# Side-chain substitutions at a nanobody interface with Internalin-A

The target was Internalin-A from Moraxella equi, possibly a single domain of it: MLFLNENEIQDFSALANLTQLTTLWLCHNQIQDISALANLTQLTKLDLSDNDIQDISILANLKQLTRLYFWKNQIQEISVLVNLINLEDLDLRDNPINPQDIEWLRQQLPNCYIYF

The starting binder was a nanobody (VHH): QVQLQESGGGSVQAGGSLRLSCVASGSTFNIRLTDWYRQAPGKQRELVAGIFIWGTTSYGDFVKGRFTISRDNAKNTVYLQMDSLKPEDTAVYYCAAFKGLPGAPIDIYWGHGTQVTVSS

Predicted structure:
């Protein structure tokens, strides 16, 4: 578990080698680029709320996620999230997402609570 | 079928503290997230804080560490501890409960609100 909330972080590339990490808290930072997550495939809980994230395509590899928080970001495209079949809770509130895409995602992830 | 009752509001001088309570009753299963919102006269409703049943929290930018949200699952109660209050915090405070089934739209239930007034 790693807690780095409220730290004005933009670049967290130093964390890219912590491949055994299961929980990562990075909310209330200034993150735009999440490519450093590419090898953190054991993550089950990830909080990136209140950042400046748009591109979430790297999440396709994080298939062990059960709780994912993206409240208050700049996300528009969410199709990659269908790959995260173990999600139990997904927070997408305050993102510029088409509501029809949320409805579609709920059909694709019938076991997930999606907050929008 | 879910009733939310806020309490703990009132009048306090700047620098003071209040503790708000939100008690949920009725069909409370599948409530996984409870928020506090506030609305001042002439302003839009804004998020103050939120808490999931497993303890994960979120806060509005203006809170700046002055408020703490917490929950007591045994009492179906969510609290908002408000410290270092400022006149700008004067508003009606509402709790909101997010209830639903996975894969379906989530219903939001609102309390009637409790007034907080902070005098300078």
């Amino acid at each position: 578990m790693l807690f780095l909330n409220e730290n004005e972080i933009q670049d967290f590339s130093a964390l890219a080698n912590l491949t055994q990490l299961t929980t990562l808290w990075l909310c209330h930072n200034q993150i735009q680029d999440i490519s450093a997550l590419a090898n953190l495939t054991q993550l089950t809980k990830l909080d990136l709320s209140d950042n400046d994230i748009q591109d979430i395509s790297i999440l396709a590899n994080l298939k062990q996620l059960t709780r994912l928080y993206f409240w208050k970001n700049q996300i528009q495209e969410i199709s990659v999230l269908v790959n995260l079949i173990n999600l139990e809770d997904l927070d997408l509130r305050d993102n510029p997402i088409n509501p029809q895409d949320i409805e579609w995602l709920r059909q694709q992830l019938p076991n997930c609570y999606i907050y929008f | 079928q879910v009733q939310l009752q806020e309490s703990g509001g009132g009048s306090v001088q700047a620098g003071g503290s209040l503790r708000l309570s939100c008690v949920a009753s009725g069909s409370t299963f599948n409530i996984r997230l409870t928020d506090w919102y506030r609305q001042a006269p002439g302003k839009q409703r804004e998020l103050v804080a939120g808490i999931f049943i497993w303890g994960t929290t979120s806060y509005g930018d203006f809170v700046k560490g002055r408020f703490t949200i917490s929950r007591d699952n045994a009492k179906n109660t969510v609290y908002l501890q408000m410290d270092s209050l400022k006149p700008e915090d004067t508003a009606v405070y509402y709790c909101a409960a997010f209830k639903g089934l996975p894969g379906a739209p989530i219903d939001i239930y609102w309390g009637h609100g409790t007034q907080v007034t902070v005098s300078s």

The site centred on target strands bearing aromatic residues (W25, Y69, Y113, Y115) among charged ones (D47, R67, D89, D91). Loops added W71, K72, R93, P110 and C112, while E103 and R106 were helical. Residues are numbered sequentially along each chain, not by an antibody scheme.

All structures and outcomes described here were computed, and none was measured. Each step modified the running best and was compared with it.

## S58H

The CDR2 substitution S58H was expected to enhance affinity and became the running best. Serine and histidine both lay against target W71, so the list of partners did not explain the gain, although an imidazole ring may offer tryptophan more surface than a serine can.

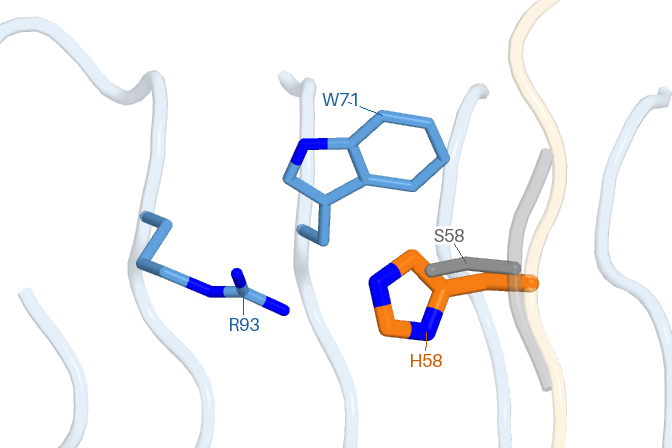
S58H near target W71 and R93, with the old side chain gray, the new one orange and target residues blue. These views use one predicted model apiece and draw its polar contacts as dashes; only those that persist from model to model count as bonds in the text.

## G100E

G100E, in CDR3, gave a far poorer predicted binder and was discarded. Glycine had only grazed target Y113, whereas glutamate rested against it, and binder T56 lost its hydrogen bond to target Y69. The loop may have needed glycine's flexibility, or the carboxylate may have been costly to shield from water.

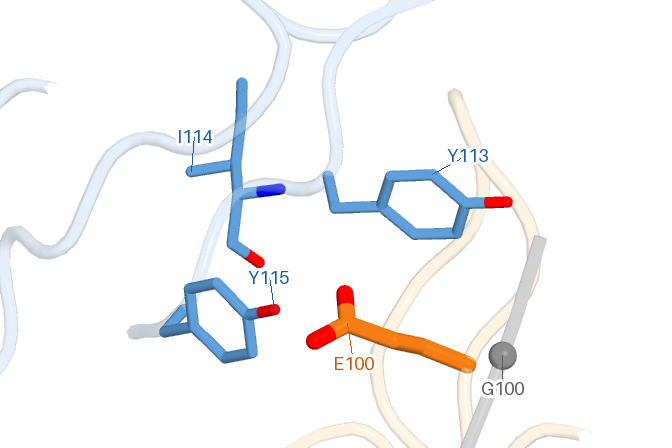
G100E with target Y113, I114 and Y115.

## I106V

Shortening a CDR3 side chain with I106V was expected to reduce affinity, so isoleucine stayed. It had made light contact with target R106, Y113 and I114, and valine no longer reached Y113. Even this marginal hydrophobic contact may have contributed.

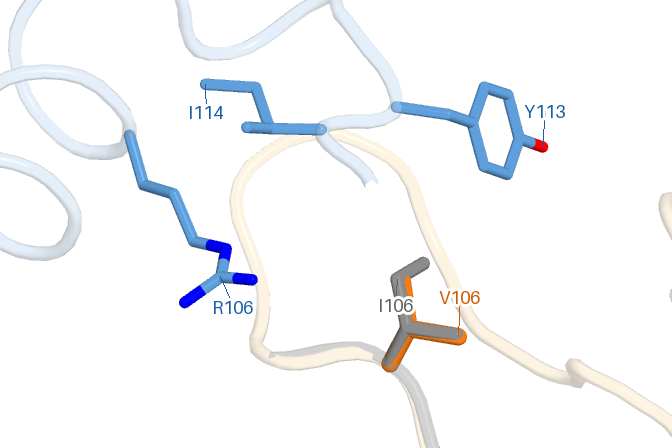
I106V with target R106, Y113 and I114.

## A104G and P105R

The CDR3 pair A104G and P105R produced a better predicted binder and was carried forward. The backbone hydrogen bond at binder position 104 moved from target R106 to the backbone of target P110. Where proline had leaned on target R106, arginine formed a salt bridge with target E103, despite the nearby positive charge of R106.

Binder N30 also gained a hydrogen bond to target Y113, and binder R32 settled against target Y115, while binder P102 lost its packing with target N111, C112 and Y113. A more flexible loop may have allowed this rearrangement, but neither substitution could be credited alone.

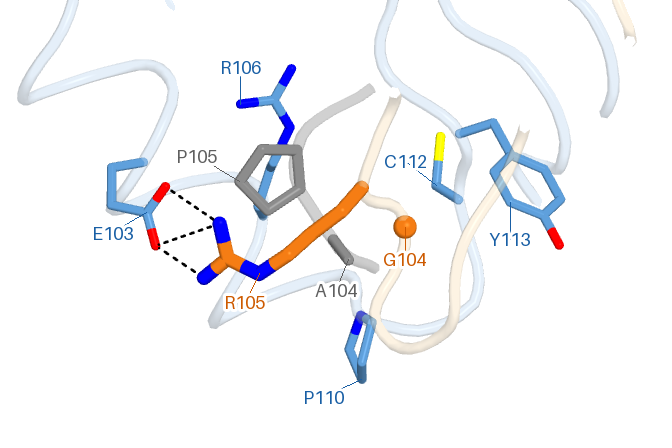
A104G and P105R with target E103, R106 and P110, the old binder laid onto the new pose.

## R32T

With R32T in CDR1, the design was expected to be a weaker binder and was set aside. Threonine preserved arginine's hydrogen bond to target Y115 but lost the salt bridge with target D89 and the packing on both target Y113 and Y115. Arginine's charge and length probably suited this acid flanked by aromatic rings.

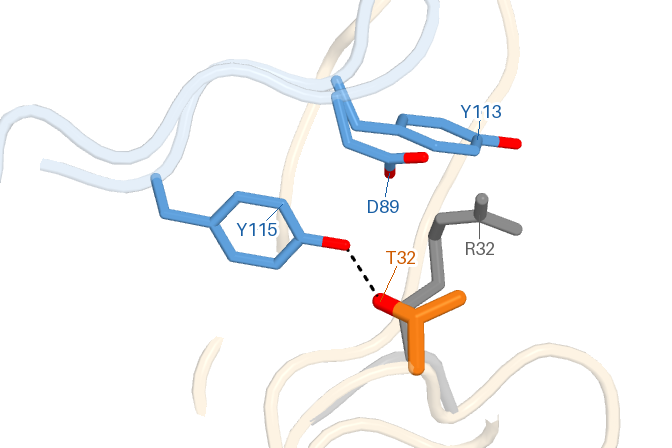
R32T with target D89, Y113 and Y115.

## R32E, L101F, G104K and R105I

Combining R32E in CDR1 with L101F, G104K and R105I in CDR3 was expected to reduce affinity sharply, and the running best stood. No reliable pose emerged, leaving the new contacts unknown. The variant lacked the arginines that had paired with target D89 and E103, and binder E32 might have repelled D89, but the individual effects could not be separated.

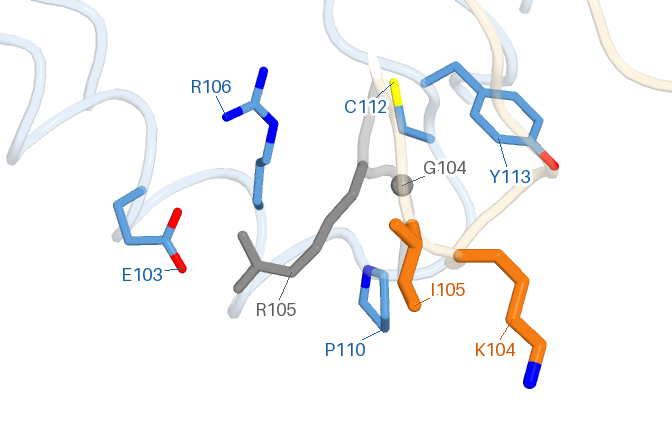
G104K and R105I laid onto the earlier design's pose, with target E103, R106 and P110.

## R32V and G100S

R32V in CDR1 and G100S in CDR3 together made a much poorer predicted binder, which was dropped. It could not be placed on the target with confidence. Valine could not reproduce the salt bridge to target D89, and serine may have constrained the loop near target Y113, consistent with the earlier replacement of binder G100.

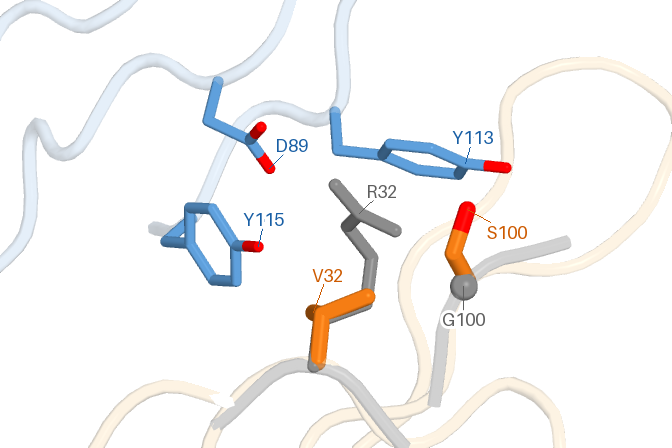
R32V and G100S laid onto the earlier design's pose, with target D89, Y113 and Y115.

## R105D

The CDR3 charge reversal R105D was expected to reduce affinity, and arginine was retained. Aspartate exchanged electrostatic partners, pairing with target R106 while lying close to the like charge of target E103.

Elsewhere, binder R32 lost its hydrogen bond and packing with target Y115, binder H58 traded a hydrogen bond to target D47 for one to target R93, and binder P102 returned to target N111 and C112. The two salt bridges seemed not to be interchangeable, perhaps because they supported different arrangements of the wider interface.

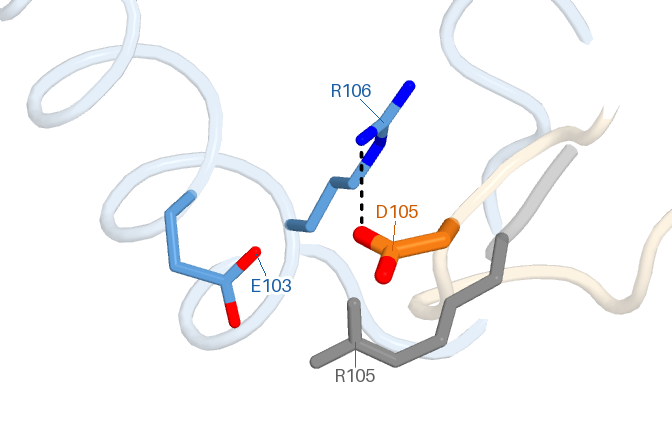
R105D with target E103 and R106.

## N30S and F52P

A design carrying N30S in CDR1 and F52P in CDR2 was expected to be a far weaker binder and was not kept. Serine lost asparagine's hydrogen bond to target Y113. Phenylalanine had spanned target Y69, D91 and Y115, whereas proline reached only Y69.

Binder R32 left target Y115 and lay near the like-charged target R67, and the hydrogen bond from binder T56 shifted from target Y69 to D47. Losing a central aromatic ring was a plausible cause, although this step did not isolate it.

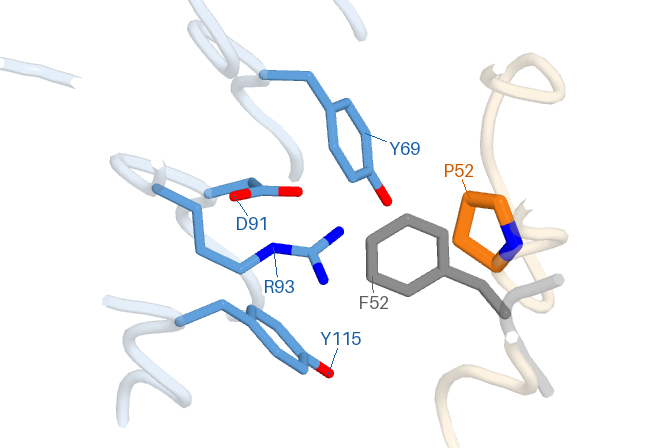
F52P with target Y69, D91, R93 and Y115.

## D107A

D107A, in CDR3, left predicted affinity essentially unchanged and did not displace the running best. Neither aspartate nor alanine made a persistent contact with the target, which fitted the neutral result.

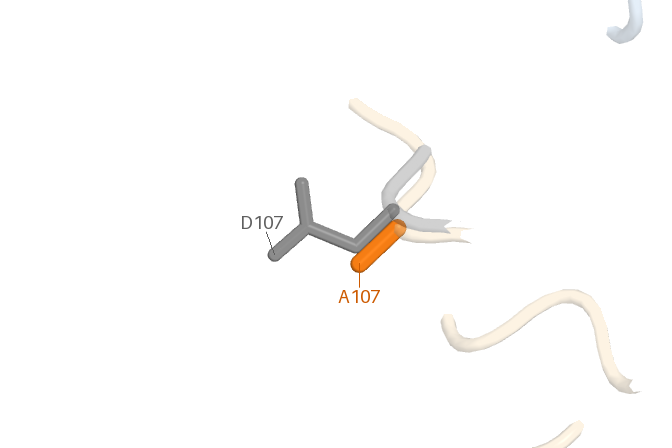
D107A, with no target residue close enough to be drawn.

## R32L, L33F, F52Y and R105A

R32L and L33F in CDR1, F52Y in CDR2 and R105A in CDR3 yielded a far poorer predicted binder, and none was adopted. The complex was too uncertain for contacts to be read. The arginine partners of target D89 and E103 were gone, and the larger side chains at binder positions 33 and 52 might have crowded target Y115.

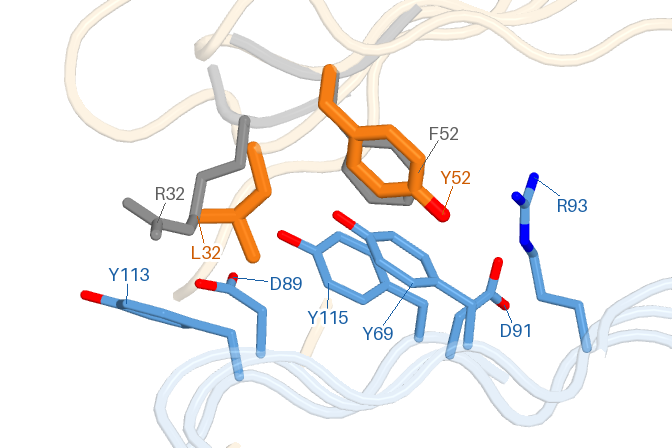
F52Y and R32L laid onto the earlier design's pose, with target Y69, D89, D91, Y113 and Y115.

## I53A, T56V, F98Y and D107A

I53A and T56V in CDR2, together with F98Y and D107A in CDR3, were expected to enhance affinity, and all four entered the running best. Binder positions 53 and 107 had no lasting target contact before or after. Valine kept threonine's packing against target W25 and Y69 but gave up the hydrogen bond to Y69, and tyrosine, like phenylalanine, lay against target R93 and Y115.

Binder W54 lost its packing on target Y69, and binder R32 came near target R67. These contacts did not explain the gain. A nonpolar valine may have suited its aromatic neighbours, but only D107A had been tested alone, with little effect.

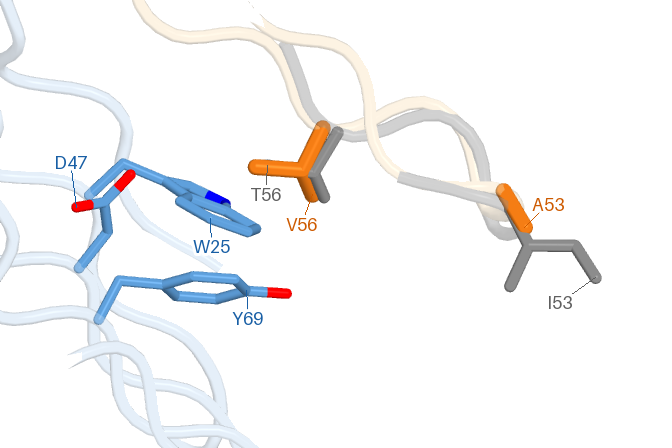
T56V and I53A with target W25, D47 and Y69.

## G104F

G104F, in CDR3, gave a comparable predicted binder, so glycine remained. Phenylalanine lay across target P110, N111, C112 and Y113, but the backbone hydrogen bond to P110 disappeared. The added packing may have roughly offset that loss.

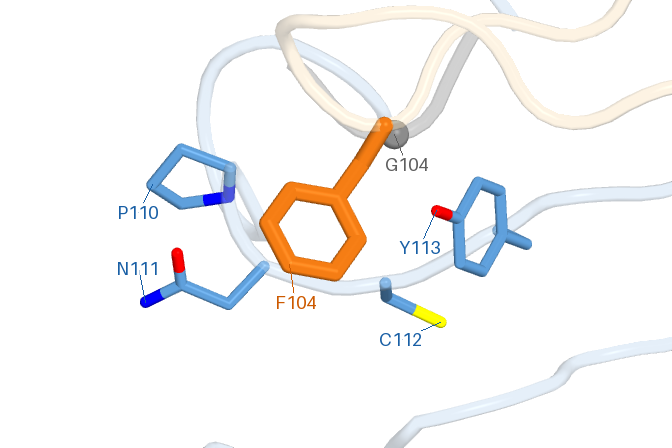
G104F with target P110, N111, C112 and Y113.

## Y59S

The CDR2 substitution Y59S was expected to leave affinity much as it was and was not carried forward. Tyrosine had only brushed target W71, and serine made similarly faint contact with target H28 and W71, suggesting a peripheral position.

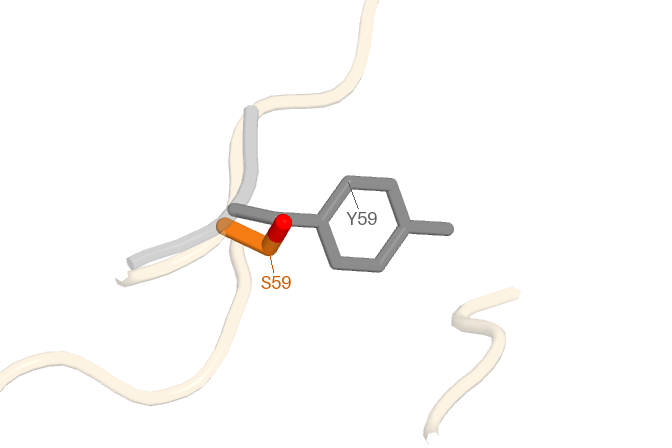
Y59S, with no target residue near enough to be drawn.

## V56Y

Enlarging a CDR2 side chain with V56Y gave a poorer predicted binder, and valine was kept. Tyrosine stayed against target Y69 but left target W25, instead packing on target D47 and hydrogen bonding to it. Binder H58 lost both of those interactions with D47, and binder F52 lost its packing on target D91.

Binder H58 did gain a hydrogen bond to target R93, and binder W54 regained packing on target Y69. On balance, the larger ring appeared to compete with H58 for a partner that was already engaged.

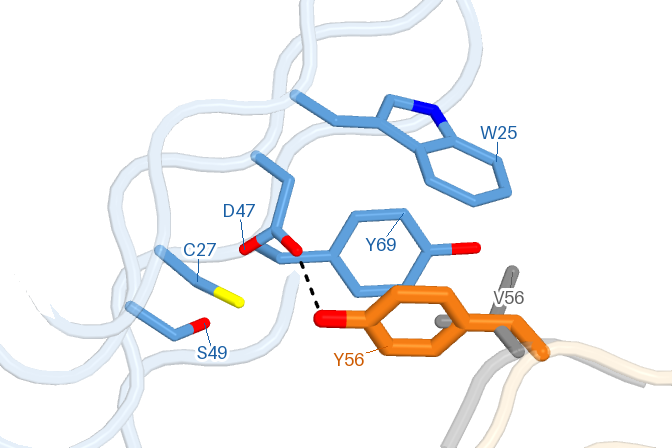
V56Y with target W25, D47, S49 and Y69.

## D35Y, H58N, G104L and I106W

D35Y in CDR1, H58N in CDR2, and G104L and I106W in CDR3 were together expected to reduce affinity greatly and were rejected. No dependable pose was obtained. In the running best, binder D35 paired with target R93, and binder I106 rested on target Y113 and Y115. Binder H58 by now packed against target D47, S49, Y69 and W71, hydrogen bonding to the first two. Removing the acid, losing the imidazole or adding bulk to CDR3 could each have contributed.

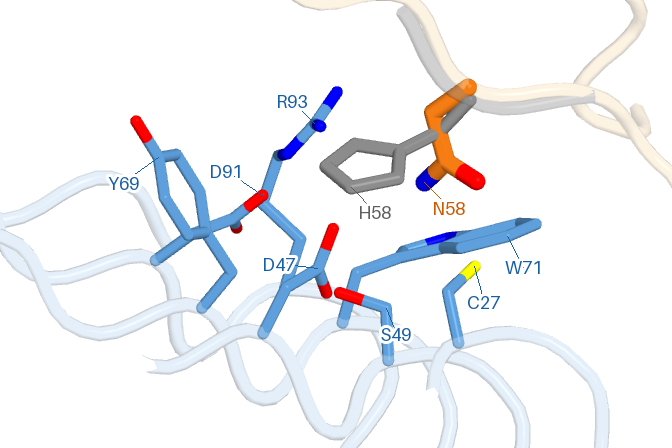
H58N laid onto the earlier design's pose, with target D47, S49, Y69 and W71.

## R32I, D35E, Y98R and G104S

With R32I and D35E in CDR1 and Y98R and G104S in CDR3, the design was expected to be a much weaker binder and was discarded. Its position on the target was unresolved. Isoleucine could not form a salt bridge with target D89, and arginine at binder position 98 might have repelled target R93, although no single cause was established.

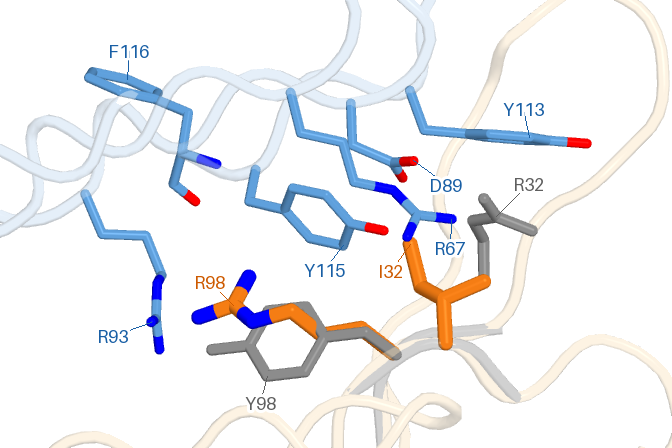
R32I and Y98R laid onto the earlier design's pose, with target D89, R93, Y113 and Y115.

## R32S

R32S, in CDR1, was expected to reduce affinity, so arginine stayed. Serine retained the hydrogen bond and packing with target Y115 but lost the salt bridge to target D89 and the packing on target Y113. Relief from the like charge of target R67 apparently did not compensate, and the result echoed R32T.

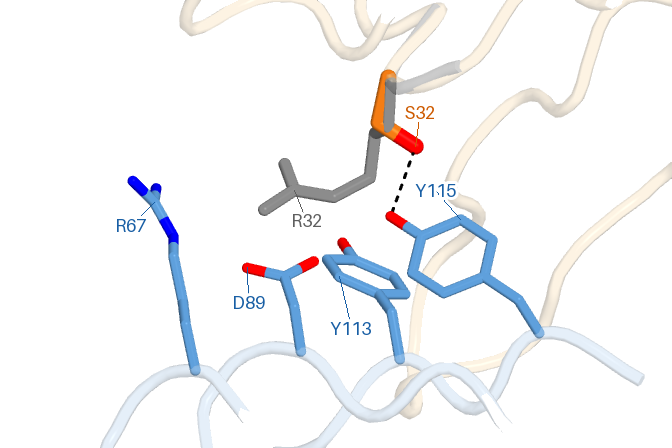
R32S with target R67, D89, Y113 and Y115.

## F52G, W54Q, L101M and G104R

F52G and W54Q in CDR2, with L101M and G104R in CDR3, gave a far poorer predicted binder and were not retained. The variant had no trustworthy pose. Binder F52 had covered target Y69, D91 and Y115, while binder W54 had lain against target R67 and D89 and hydrogen bonded to Y69. Removing both rings may have stripped away central packing, though the CDR3 substitutions could also have mattered.

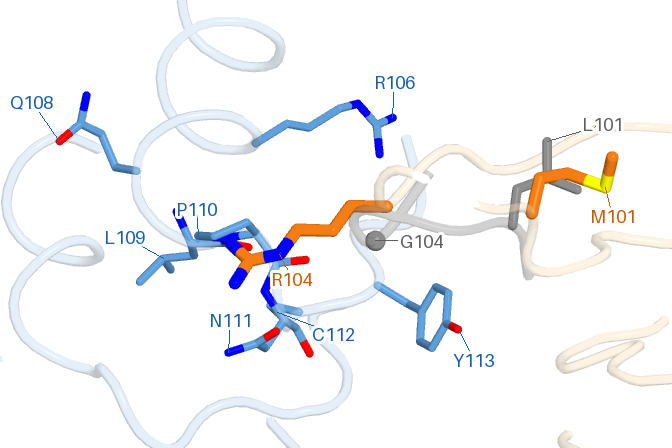
G104R and L101M laid onto the earlier design's pose, with target R106, P110, C112 and Y113.

## The design with I53A, T56V, S58H, F98Y, A104G, P105R and D107A

The overall best design carried these seven substitutions: QVQLQESGGGSVQAGGSLRLSCVASGSTFNIRLTDWYRQAPGKQRELVAGIFAWGVTHYGDFVKGRFTISRDNAKNTVYLQMDSLKPEDTAVYYCAAYKGLPGGRIAIYWGHGTQVTVSS

It was expected to be a far stronger binder than the starting nanobody, and its interface was predicted with confidence.

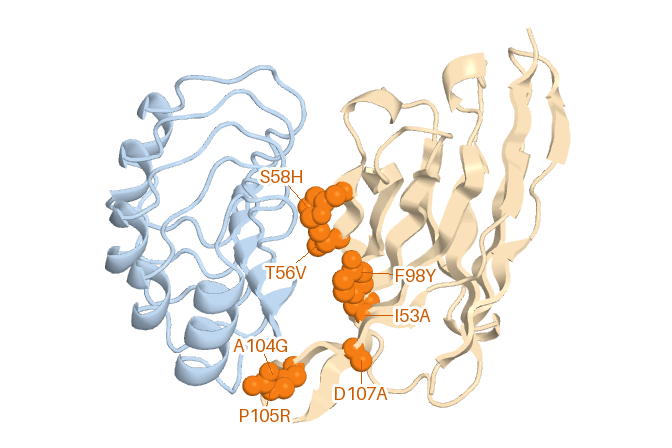
The whole final complex, with the target pale blue, the binder pale orange and side chains that differ from the start as orange spheres.

## What the predictions favored

The clearest preference was for arginine at binder position 32, where one long, positive side chain reached target D89, Y113 and Y115. Arginine was also preferred to aspartate at binder position 105, opposite target E103. The binder's D35 and D61 paired with target R93 and K72, respectively, although neither was tested alone.

Over the target's aromatic surface, the predictions favored histidine over serine at binder position 58, valine over tyrosine at 56, and isoleucine over valine at 106. The best design also placed aromatic rings at binder positions 52, 54 and 98, but evidence for those came only from combined substitutions. Binder position 104 accepted glycine or phenylalanine, and positions 59 and 107 tolerated smaller side chains.

The predictions disfavored short side chains at binder position 32, an acid at 105, a bulky ring at 56, and glutamate in place of G100. Every combination that removed R32 or F52 fared much worse, so the favored binder kept both its charge pairs and its aromatic packing.